# Side-chain substitutions in a minibinder against an IS30 family transposase

The target is a bacterial IS30 family transposase.

Target sequence: MPGHWEGDLVVASDGRTCLVTLVERSSRFLLASRLEEHSAETVAARLAEMVSSLPAALRRTLAWDQGCEMARWRPFAEATGFEVYFCDPRSPWQRGTNENTNGLLRQFFPKGTDFSLVSDGDVARAQDLLNGRPRKTLGWRTPAEELARTLAEDGAMTV

Starting binder sequence: MEKELLVPGLYKYKFKFKEDVYVLFYVVFFKDGSVFIIIDIEKEDGEVLFLGHVHVPKLPESEIEDYLEKIVNKLKENEDNYEAVVKSL

Co-folded model of the target and the binder:
């Protein structure tokens, strides 16, 4: 079922700069953005911007790790229509999609990367390369193609 | 241009961009009349690059081919900045 996302935020060594990611569970489709700082207001605003071009069928749930960076989740949920859930620490498979995607992202941004030195364009390029990479587990479709396929199968109709 | 029904509700459109390079669209039509489009470019060696996505709140099926052709023309005019083209849609 499309529209269920896992969110993550990785803070750089400067304690301010971060990378925020959203990964769609059914397709592995990735949205990623670099933030200069990670106040709850900034995170909520950027998340709303990241999902602004998505149809309602893709804006169902967002699972997040428990953290202060999502303290402004209610305005985000009201603005976007998402239902925000905080992961149960006893259910680690709720974040299995993020772990897979984080592993792939480390090919572009190794552990310890200082995101204050990474451009917004570098992040967008990594996002686009991963969304366009054929995956064996998706029958050699890309995450972007799989997202479209899953949307169609969920109940989009031809006229 | 080539058009293919992949599964119910999902069409693939393939437009020639230049010699052995194509723009691919994966188009999902919703009951509310909106359309979701995935945009790829397929290079000479068969490598596919994801260019972006767009959600169009109202786009009749009869107008889809003209809409997609306009995207292809904008991409041809801005070959060095596909991200900006897609964001402008």
């Amino acid at each position: 079922m499309p529209g269920h996302w896992e969110g993550d935020l990785v803070v750089a060594s400067d304690g301010r700069t971060c990378l925020v990611t959203l990964v769609e569970r059914s397709s592995r489709f990735l949205l990623a953005s670099r933030l200069e700082e990670h106040s709850a207001e900034t995170v909520a605003a950027r998340l709303a911007e990241m999902v602004s071009s998505l149809p309602a069928a893709l804006r169902r749930t967002l699972a997040w790790d428990q953290g202060c960076e999502m303290a402004r989740w209610r305005p985000f949920a009201e603005a976007t229509g998402f239902e925000v859930y905080f992961c149960d620490p006893r259910s680690p498979w709720q974040r299995g999609t993020n772990e897979n995607t984080n592993g792939l992202l480390r090919q572009f941004f190794p552990k310890g990367t200082d995101f204050s030195l990474v451009s917004d364009g570098d992040v967008a390029r990594a996002q686009d390369l991963l969304n366009g990479r054929p995956r064996k587990t998706l029958g050699w479709r890309t995450p972007a193609e799989e997202l479209a396929r899953t949307l169609a199968e969920d109940g989009a109709m031809t006229v | 241009m080539e058009k293919e029904l992949l599964v119910p509700g999902l069409y693939k459109y393939k437009f020639k961009f230049k010699e052995d390079v194509y723009v691919l669209f994966y188009v999902v039509f919703f009951k509310d009349g909106s359309v979701f489009i995935i945009i790829d470019i397929e290079k000479e060696d068969g490598e596919v690059l994801f260019l972006g996505h767009v959600h169009v709140p109202k786009l009749p099926e009869s107008e889809i081919e003209d809409y997609l052709e306009k995207i292809v023309n904008k991409l041809k005019e801005n070959e060095d900045n596909y991200e900006a083209v897609v964001k402008s849609l």

All structures and binding effects described here are predicted by computation, and none has been measured.

## 1. L10->E, F29->W and E61->L

Under L10->E, F29->W and E61->L, the predicted affinity of the binder moves sharply downward. In the starting design, which serves as the first template, L10 on strand 2 rests against target A148 and R149. Binder F29 on strand 3 and E61 on helix 1 have no lasting contact with the target.

The mutant cannot be placed on the target with confidence. A charge at the formerly nonpolar position 10 is a plausible cause, although the other substitutions may contribute. The template is kept.

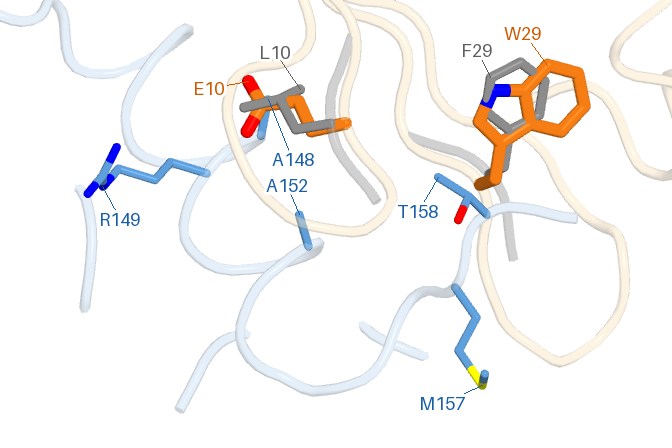
L10->E and F29->W are overlaid on the template's pose near target A148, R149, A152, M157 and T158, with old side chains in gray, new ones in orange and target residues in blue. Only one of the repeated predictions is pictured each time, with dashes for its possible hydrogen bonds; the text follows the consensus of the predictions, so the two can differ.

## 2. F15->Y

In the model, F15->Y renders the binder no more or less sticky toward the target. This strand 2 position makes no steady contact with either ring, so the added hydroxyl presumably has no partner across the interface. The substitution is not adopted.

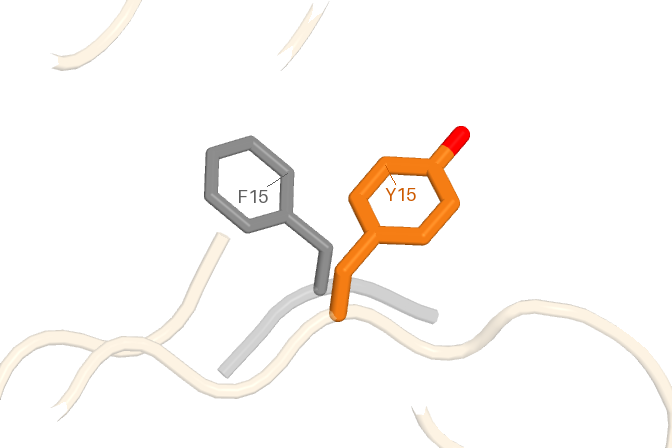
F15->Y is shown in the binder, with no target residue near enough to draw.

## 3. Y11->S

For the Y11->S mutant, predicted affinity falls relative to the template, which is retained. Neither tyrosine nor serine at this strand 2 position holds a contact with the target, so the contacts do not explain the loss. Removing a large ring may weaken the binder's own packing next to L10.

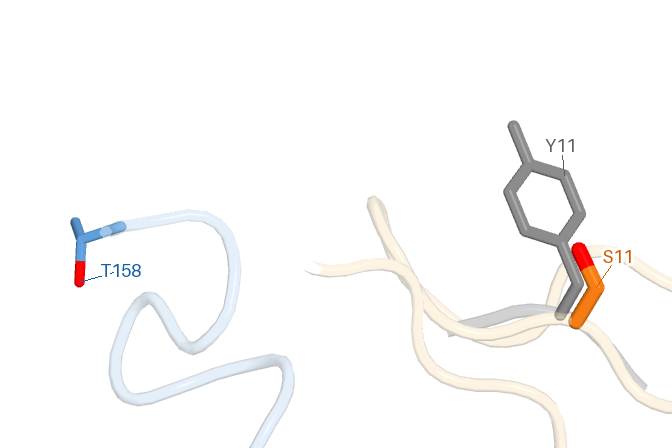
Binder substitution Y11->S is shown with target T158.

## 4. V28->L and F30->Y

The mutant carrying V28->L and F30->Y is expected to bind far worse, and it is set aside. Both positions lie on strand 3. In the template, V28 fits against target A148, L151 and A152, while F30 meets target P55 and L151.

No reliable binding arrangement emerges for the mutant. Leucine adds bulk and tyrosine brings a hydroxyl toward a nonpolar surface. Either could spoil a close fit, and their effects cannot be separated here.

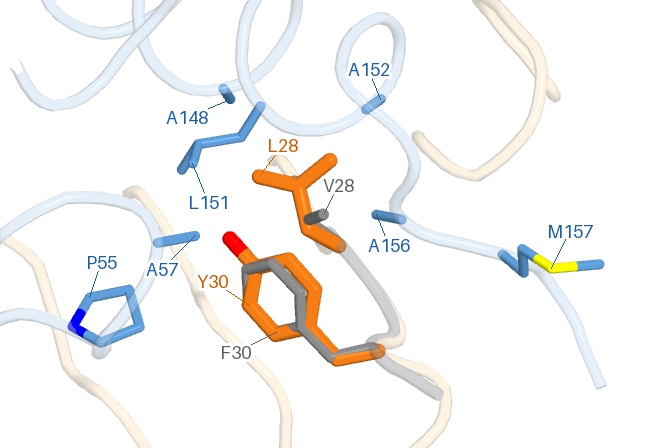
V28->L and F30->Y are overlaid on the template's pose near target P55, A57, A148, L151 and A152.

## 5. K31->V

Under K31->V, computed affinity moves steeply downward, and the template stands. Binder K31 lies in a loop and has no stable target contact at this stage, yet the mutant lacks a dependable bound position. The contacts offer no explanation. One possibility is that valine, which branches close to the backbone, suits the loop's conformation poorly.

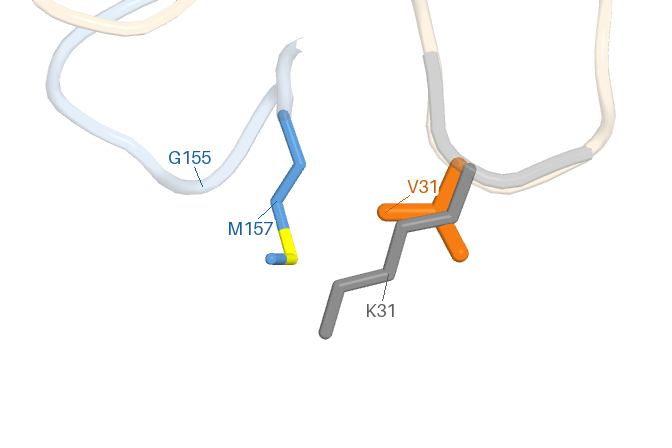
K31->V is overlaid on the template's pose beside target G155 and M157.

## 6. I38->Q

I38->Q is predicted to render the binder much less sticky toward the target. On strand 4 of the template, I38 lies against target A144, whereas the glutamine mutant finds no convincing placement. An alanine methyl group offers an amide no hydrogen bond, so burying glutamine there probably sacrifices hydration for little return. Isoleucine stays.

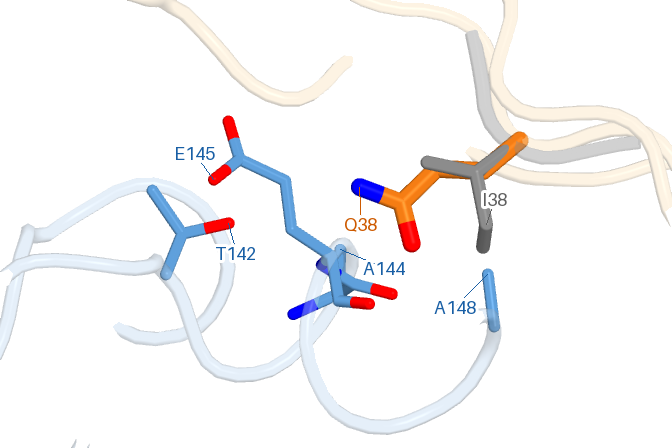
I38->Q is overlaid on the template's pose near target T142, A144, E145 and A148.

## 7. F15->Y, H55->F and A84->K

For the mutant combining F15->Y, H55->F and A84->K, predicted affinity rises greatly. On strand 5, F55 sits against target P55, as the histidine did. Binder position 15 and position 84, on helix 2, have no steady target contact before or after. Elsewhere, binder K31 gains a contact with target V159.

Phenylalanine may be a better nonpolar partner for the proline ring, and F15->Y alone makes little difference in mutant 2. Even so, H55->F is not tested apart from the others and cannot take sole credit. All three substitutions enter the new template.

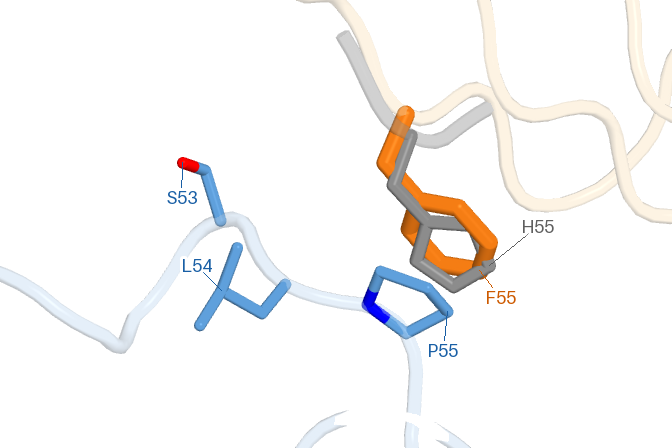
Binder substitution H55->F is shown with target S53, L54 and P55.

## 8. V7->I, F30->Y and E83->T

The V7->I, F30->Y and E83->T mutant is expected to bind much worse than the new template and is dropped. Before substitution, V7 on strand 1 grazes target R149, A152 and E153, E83 on helix 2 brushes target A124, and F30 leans on target P55. Afterward, the binder's position is uncertain.

F30->Y also accompanies the large loss in mutant 4. This casts suspicion on a hydroxyl-bearing ring beside the proline, although neither mutant isolates it.

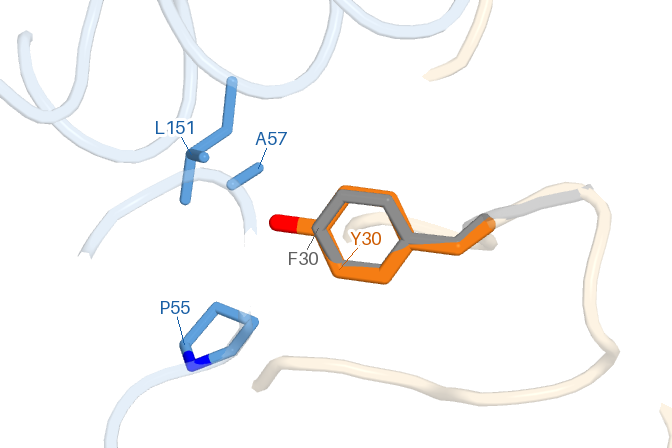
F30->Y is overlaid on the template's pose near target P55, A57 and L151.

## 9. K31->L and H53->S

Under K31->L and H53->S, modelled affinity moves far downward, so neither is kept. In the template, K31 touches target V159, and H53 on strand 5 forms a hydrogen bond with target S53. The mutant yields no trustworthy complex. Serine may be too short to preserve that bond, but leucine is also suspect, since another nonpolar residue at position 31, valine, is damaging by itself.

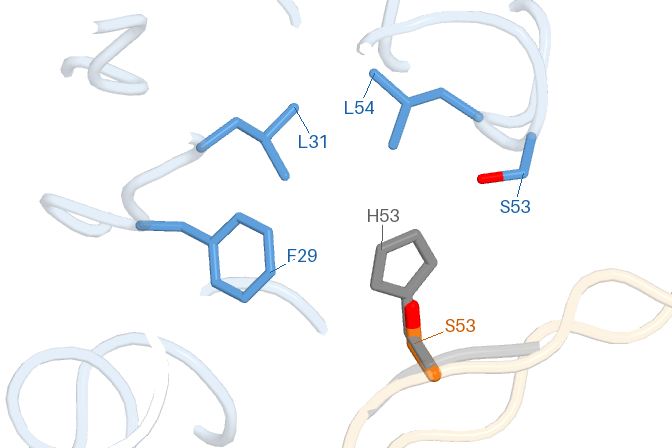
H53->S is overlaid on the template's pose near target F29, L31, S53 and L54.

## 10. F30->L and E83->Q

Together, F30->L and E83->Q render the binder much stickier in the prediction, and this mutant becomes the template. Where F30 meets only target P55, L30 reaches both P55 and L151. Binder position 83 stays marginal, trading a glancing contact with target A124 for one with D128. Binder F55 now extends to target S53 and L54, while binder L49 leaves target L129.

A smaller, still nonpolar residue at position 30 may let the sheet settle more closely around the proline. Removing a negative charge near target D128 could also help, so the gain belongs to the pair.

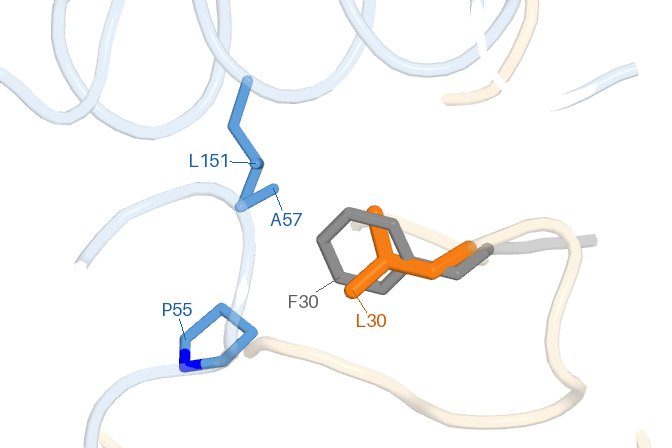
Binder substitution F30->L is shown with target P55, A57 and L151.

## 11. V54->I

For the V54->I mutant, computed affinity stays level, and the template is unchanged. Neither residue engages the target steadily, despite lying between binder H53 and F55. Side chains alternate between the faces of a strand, so position 54 probably points away from the interface.

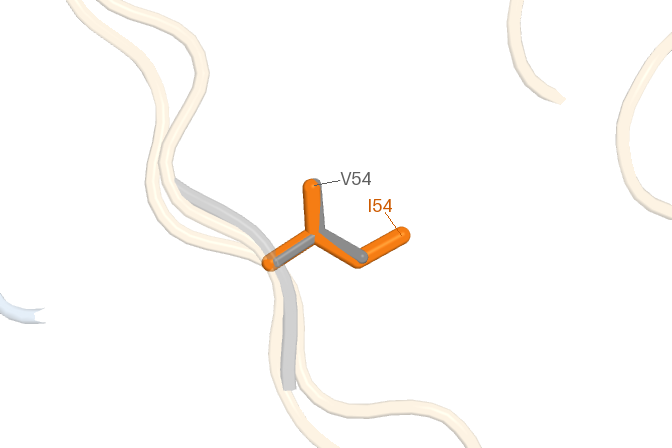
V54->I is shown in the binder, with no target residue within drawing range.

## 12. D40->V

The D40->V mutant is predicted to bind better and becomes the template. On strand 4, D40 places a negative charge close to that of target E145. Valine makes no persistent target contact, which suggests that the benefit comes from relieving repulsion, perhaps aided by valine's preference for strands.

Nearby contacts also rearrange. Binder E47 gains a salt bridge with target R125 and binder V48 settles against target D128, while binder F50 gives up target F29, D128 and N131.

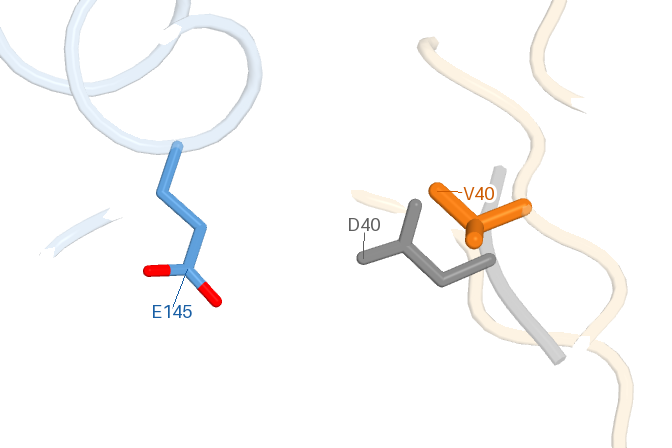
Binder substitution D40->V is shown with target E145.

## 13. K31->N

Under K31->N, predicted affinity hardly moves, and lysine is retained. In the current template, K31 lies against target G155 and T158. Asparagine instead forms hydrogen bonds with T158 and the backbone of G155. Such bonds may do little more than replace those made with water, which would explain why they bring no clear gain.

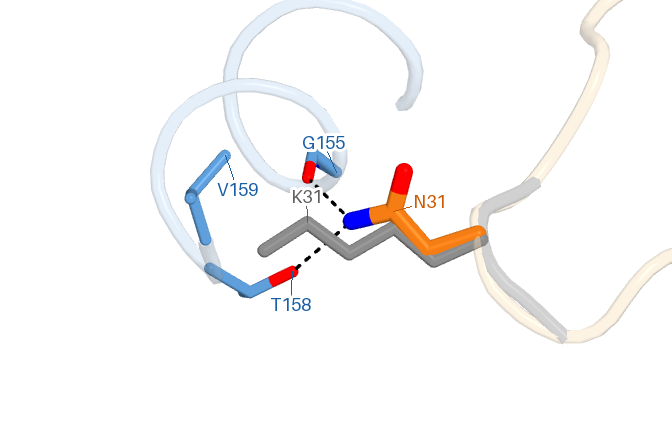
Binder substitution K31->N is shown with target G155, T158 and V159.

## 14. F36->L

In the model, F36->L renders the binder far less sticky, and it is not carried forward. From strand 4, F36 spans a hydrophobic patch formed by target L54, P55, L58, L147 and L151. Leucine retains only P55 and L151, so it appears too small to fill the site.

Elsewhere, the salt bridge from binder E47 to target R125 disappears, as do the contacts of binder V48 with target D128 and binder L51 with target F29. New packing by binder I38 and F50 evidently does not compensate.

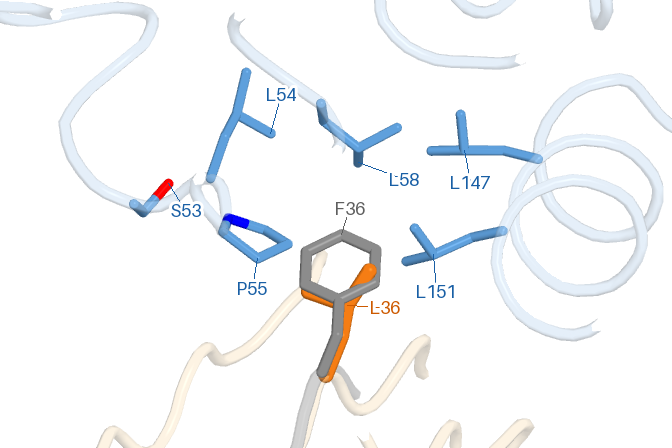
Binder substitution F36->L is shown with target S53, L54, P55, L58, L147 and L151.

## 15. K31->S, V48->R and H53->F

For the mutant with K31->S, V48->R and H53->F, predicted affinity falls steeply, and the template is kept. S31 loses target G155 and only skims T158. In the loop before strand 5, R48 still touches target G132 and adds a salt bridge with E145, but lacks valine's packing against D128 and its backbone hydrogen bond to R125. F53 lies against target F29, S53 and L54 but lacks histidine's hydrogen bond to S53.

Binder F36 also loses target L147, and binder E47 loses its salt bridge. The new contacts seem to be worth less than those displaced, though no single substitution can be blamed.

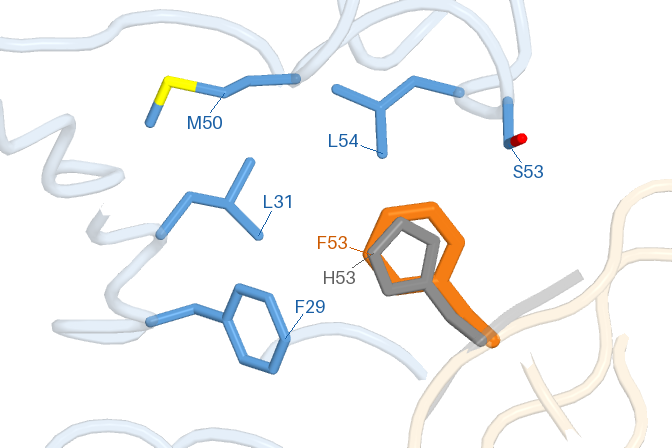
Binder substitution H53->F is shown with target F29, L31, M50, S53 and L54.

## 16. F36->E

The F36->E mutant is expected to bind far worse and is discarded. Glutamate replaces the ring that covers target L54, P55, L58, L147 and L151, and no well-defined complex remains. Like leucine, it lacks the ring's breadth, and it probably adds the cost of burying a charge among nonpolar side chains.

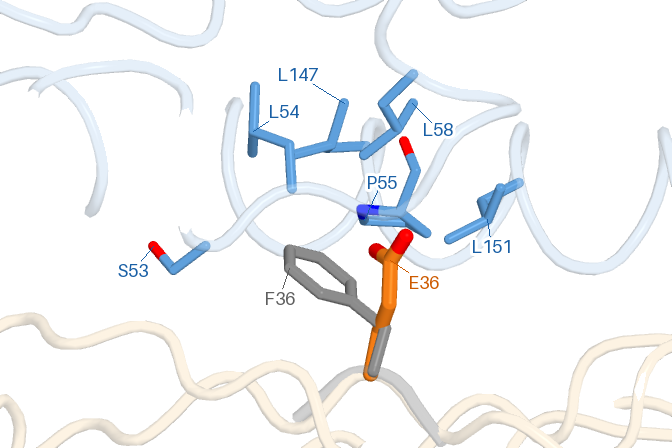
F36->E is overlaid on the template's pose among target S53, L54, P55, L58, L147 and L151.

## 17. L10->Y, V48->R and H53->T

Under L10->Y, V48->R and H53->T, computed affinity moves strongly downward, and none is adopted. Y10 keeps target A148 but exchanges R149 for A152. R48 merely brushes target E145, giving up valine's contacts with R125, D128 and G132. T53 touches target F29 and makes no hydrogen bond to S53.

The whole binder shifts, with its Y26 losing both packing and a hydrogen bond to target E145, and its F36 losing target L54. As in mutant 15, positions 48 and 53 change together, so their individual importance remains uncertain.

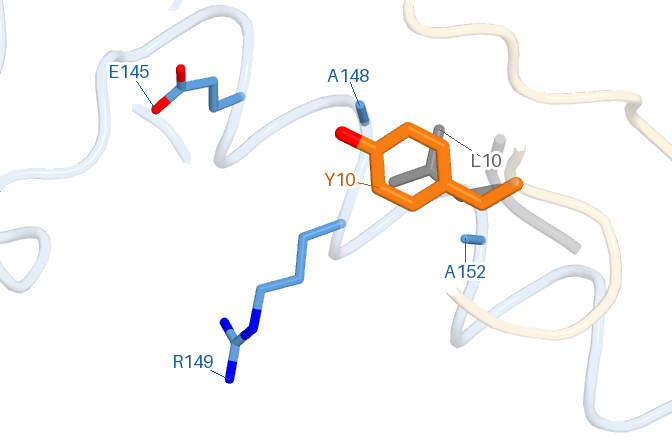
Binder substitution L10->Y is shown with target E145, A148, R149 and A152.

## 18. V7->A

V7->A is predicted to leave the binder about as sticky as before, and the template stays. On strand 1, V7 only grazes target R149, A152 and E153, and alanine has no steady contact. These peripheral touches apparently contribute little.

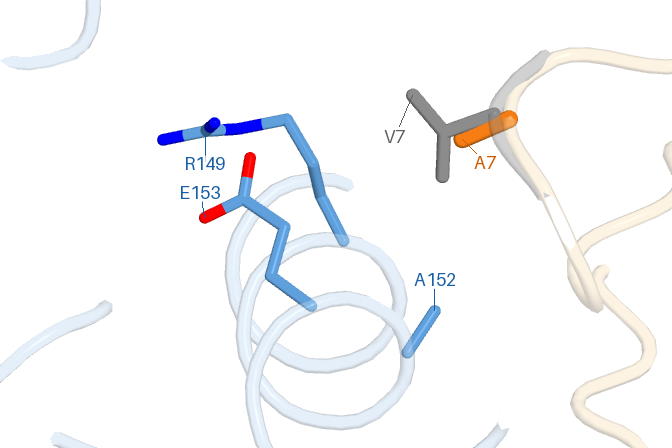
Binder substitution V7->A is shown with target R149, A152 and E153.

## What the target asks of a binder

The best design overall is mutant 12, which carries F15->Y, F30->L, D40->V, H55->F, E83->Q and A84->K. Its interface is modelled with confidence, and it is predicted to bind far better than the starting design.

Final binder sequence: MEKELLVPGLYKYKYKFKEDVYVLFYVVFLKDGSVFIIIVIEKEDGEVLFLGHVFVPKLPESEIEDYLEKIVNKLKENEDNYQKVVKSL

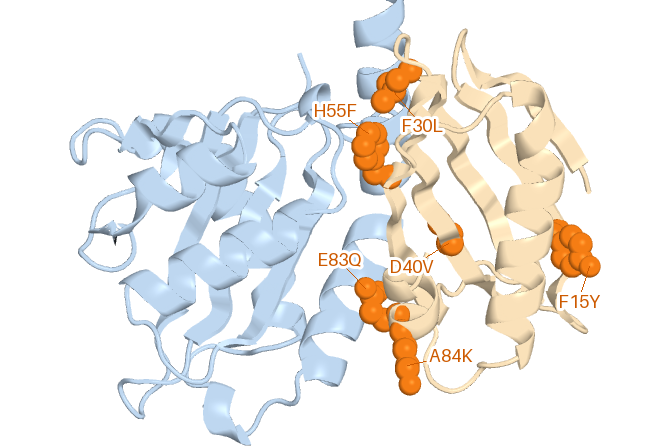
The final complex is shown with the target in pale blue, the binder in pale orange and the side chains that differ from the start as orange spheres.

The predictions favor a nonpolar sheet face centered on a broad aromatic residue, binder F36, which covers target L54, P55, L58, L147 and L151. Around it, aliphatic L10, V28, L30 and I38 meet the target helix from A144 to A152, and F55 lies against target P55. Single substitutions support F36 and I38 most directly, while the evidence for L30 and F55 comes from combined changes.

Polar contacts border this core in the favored model. Binder Y26 and H53 form hydrogen bonds with target E145 and S53, respectively, and binder E47 and the backbone of V48 engage target R125. Beside them, binder L51 packs against target F29, D128, N131 and A144. Binder position 40 does better with uncharged valine than with aspartate, and position 31 accepts polar lysine or asparagine.

The predictions argue against a smaller or charged residue at binder position 36, a polar one at 38, a negative charge near target E145, valine at 31 and serine at 11. Less certainly, because these changes never occur alone, they also disfavor tyrosine at 30, arginine at 48 and replacement of L10 or H53.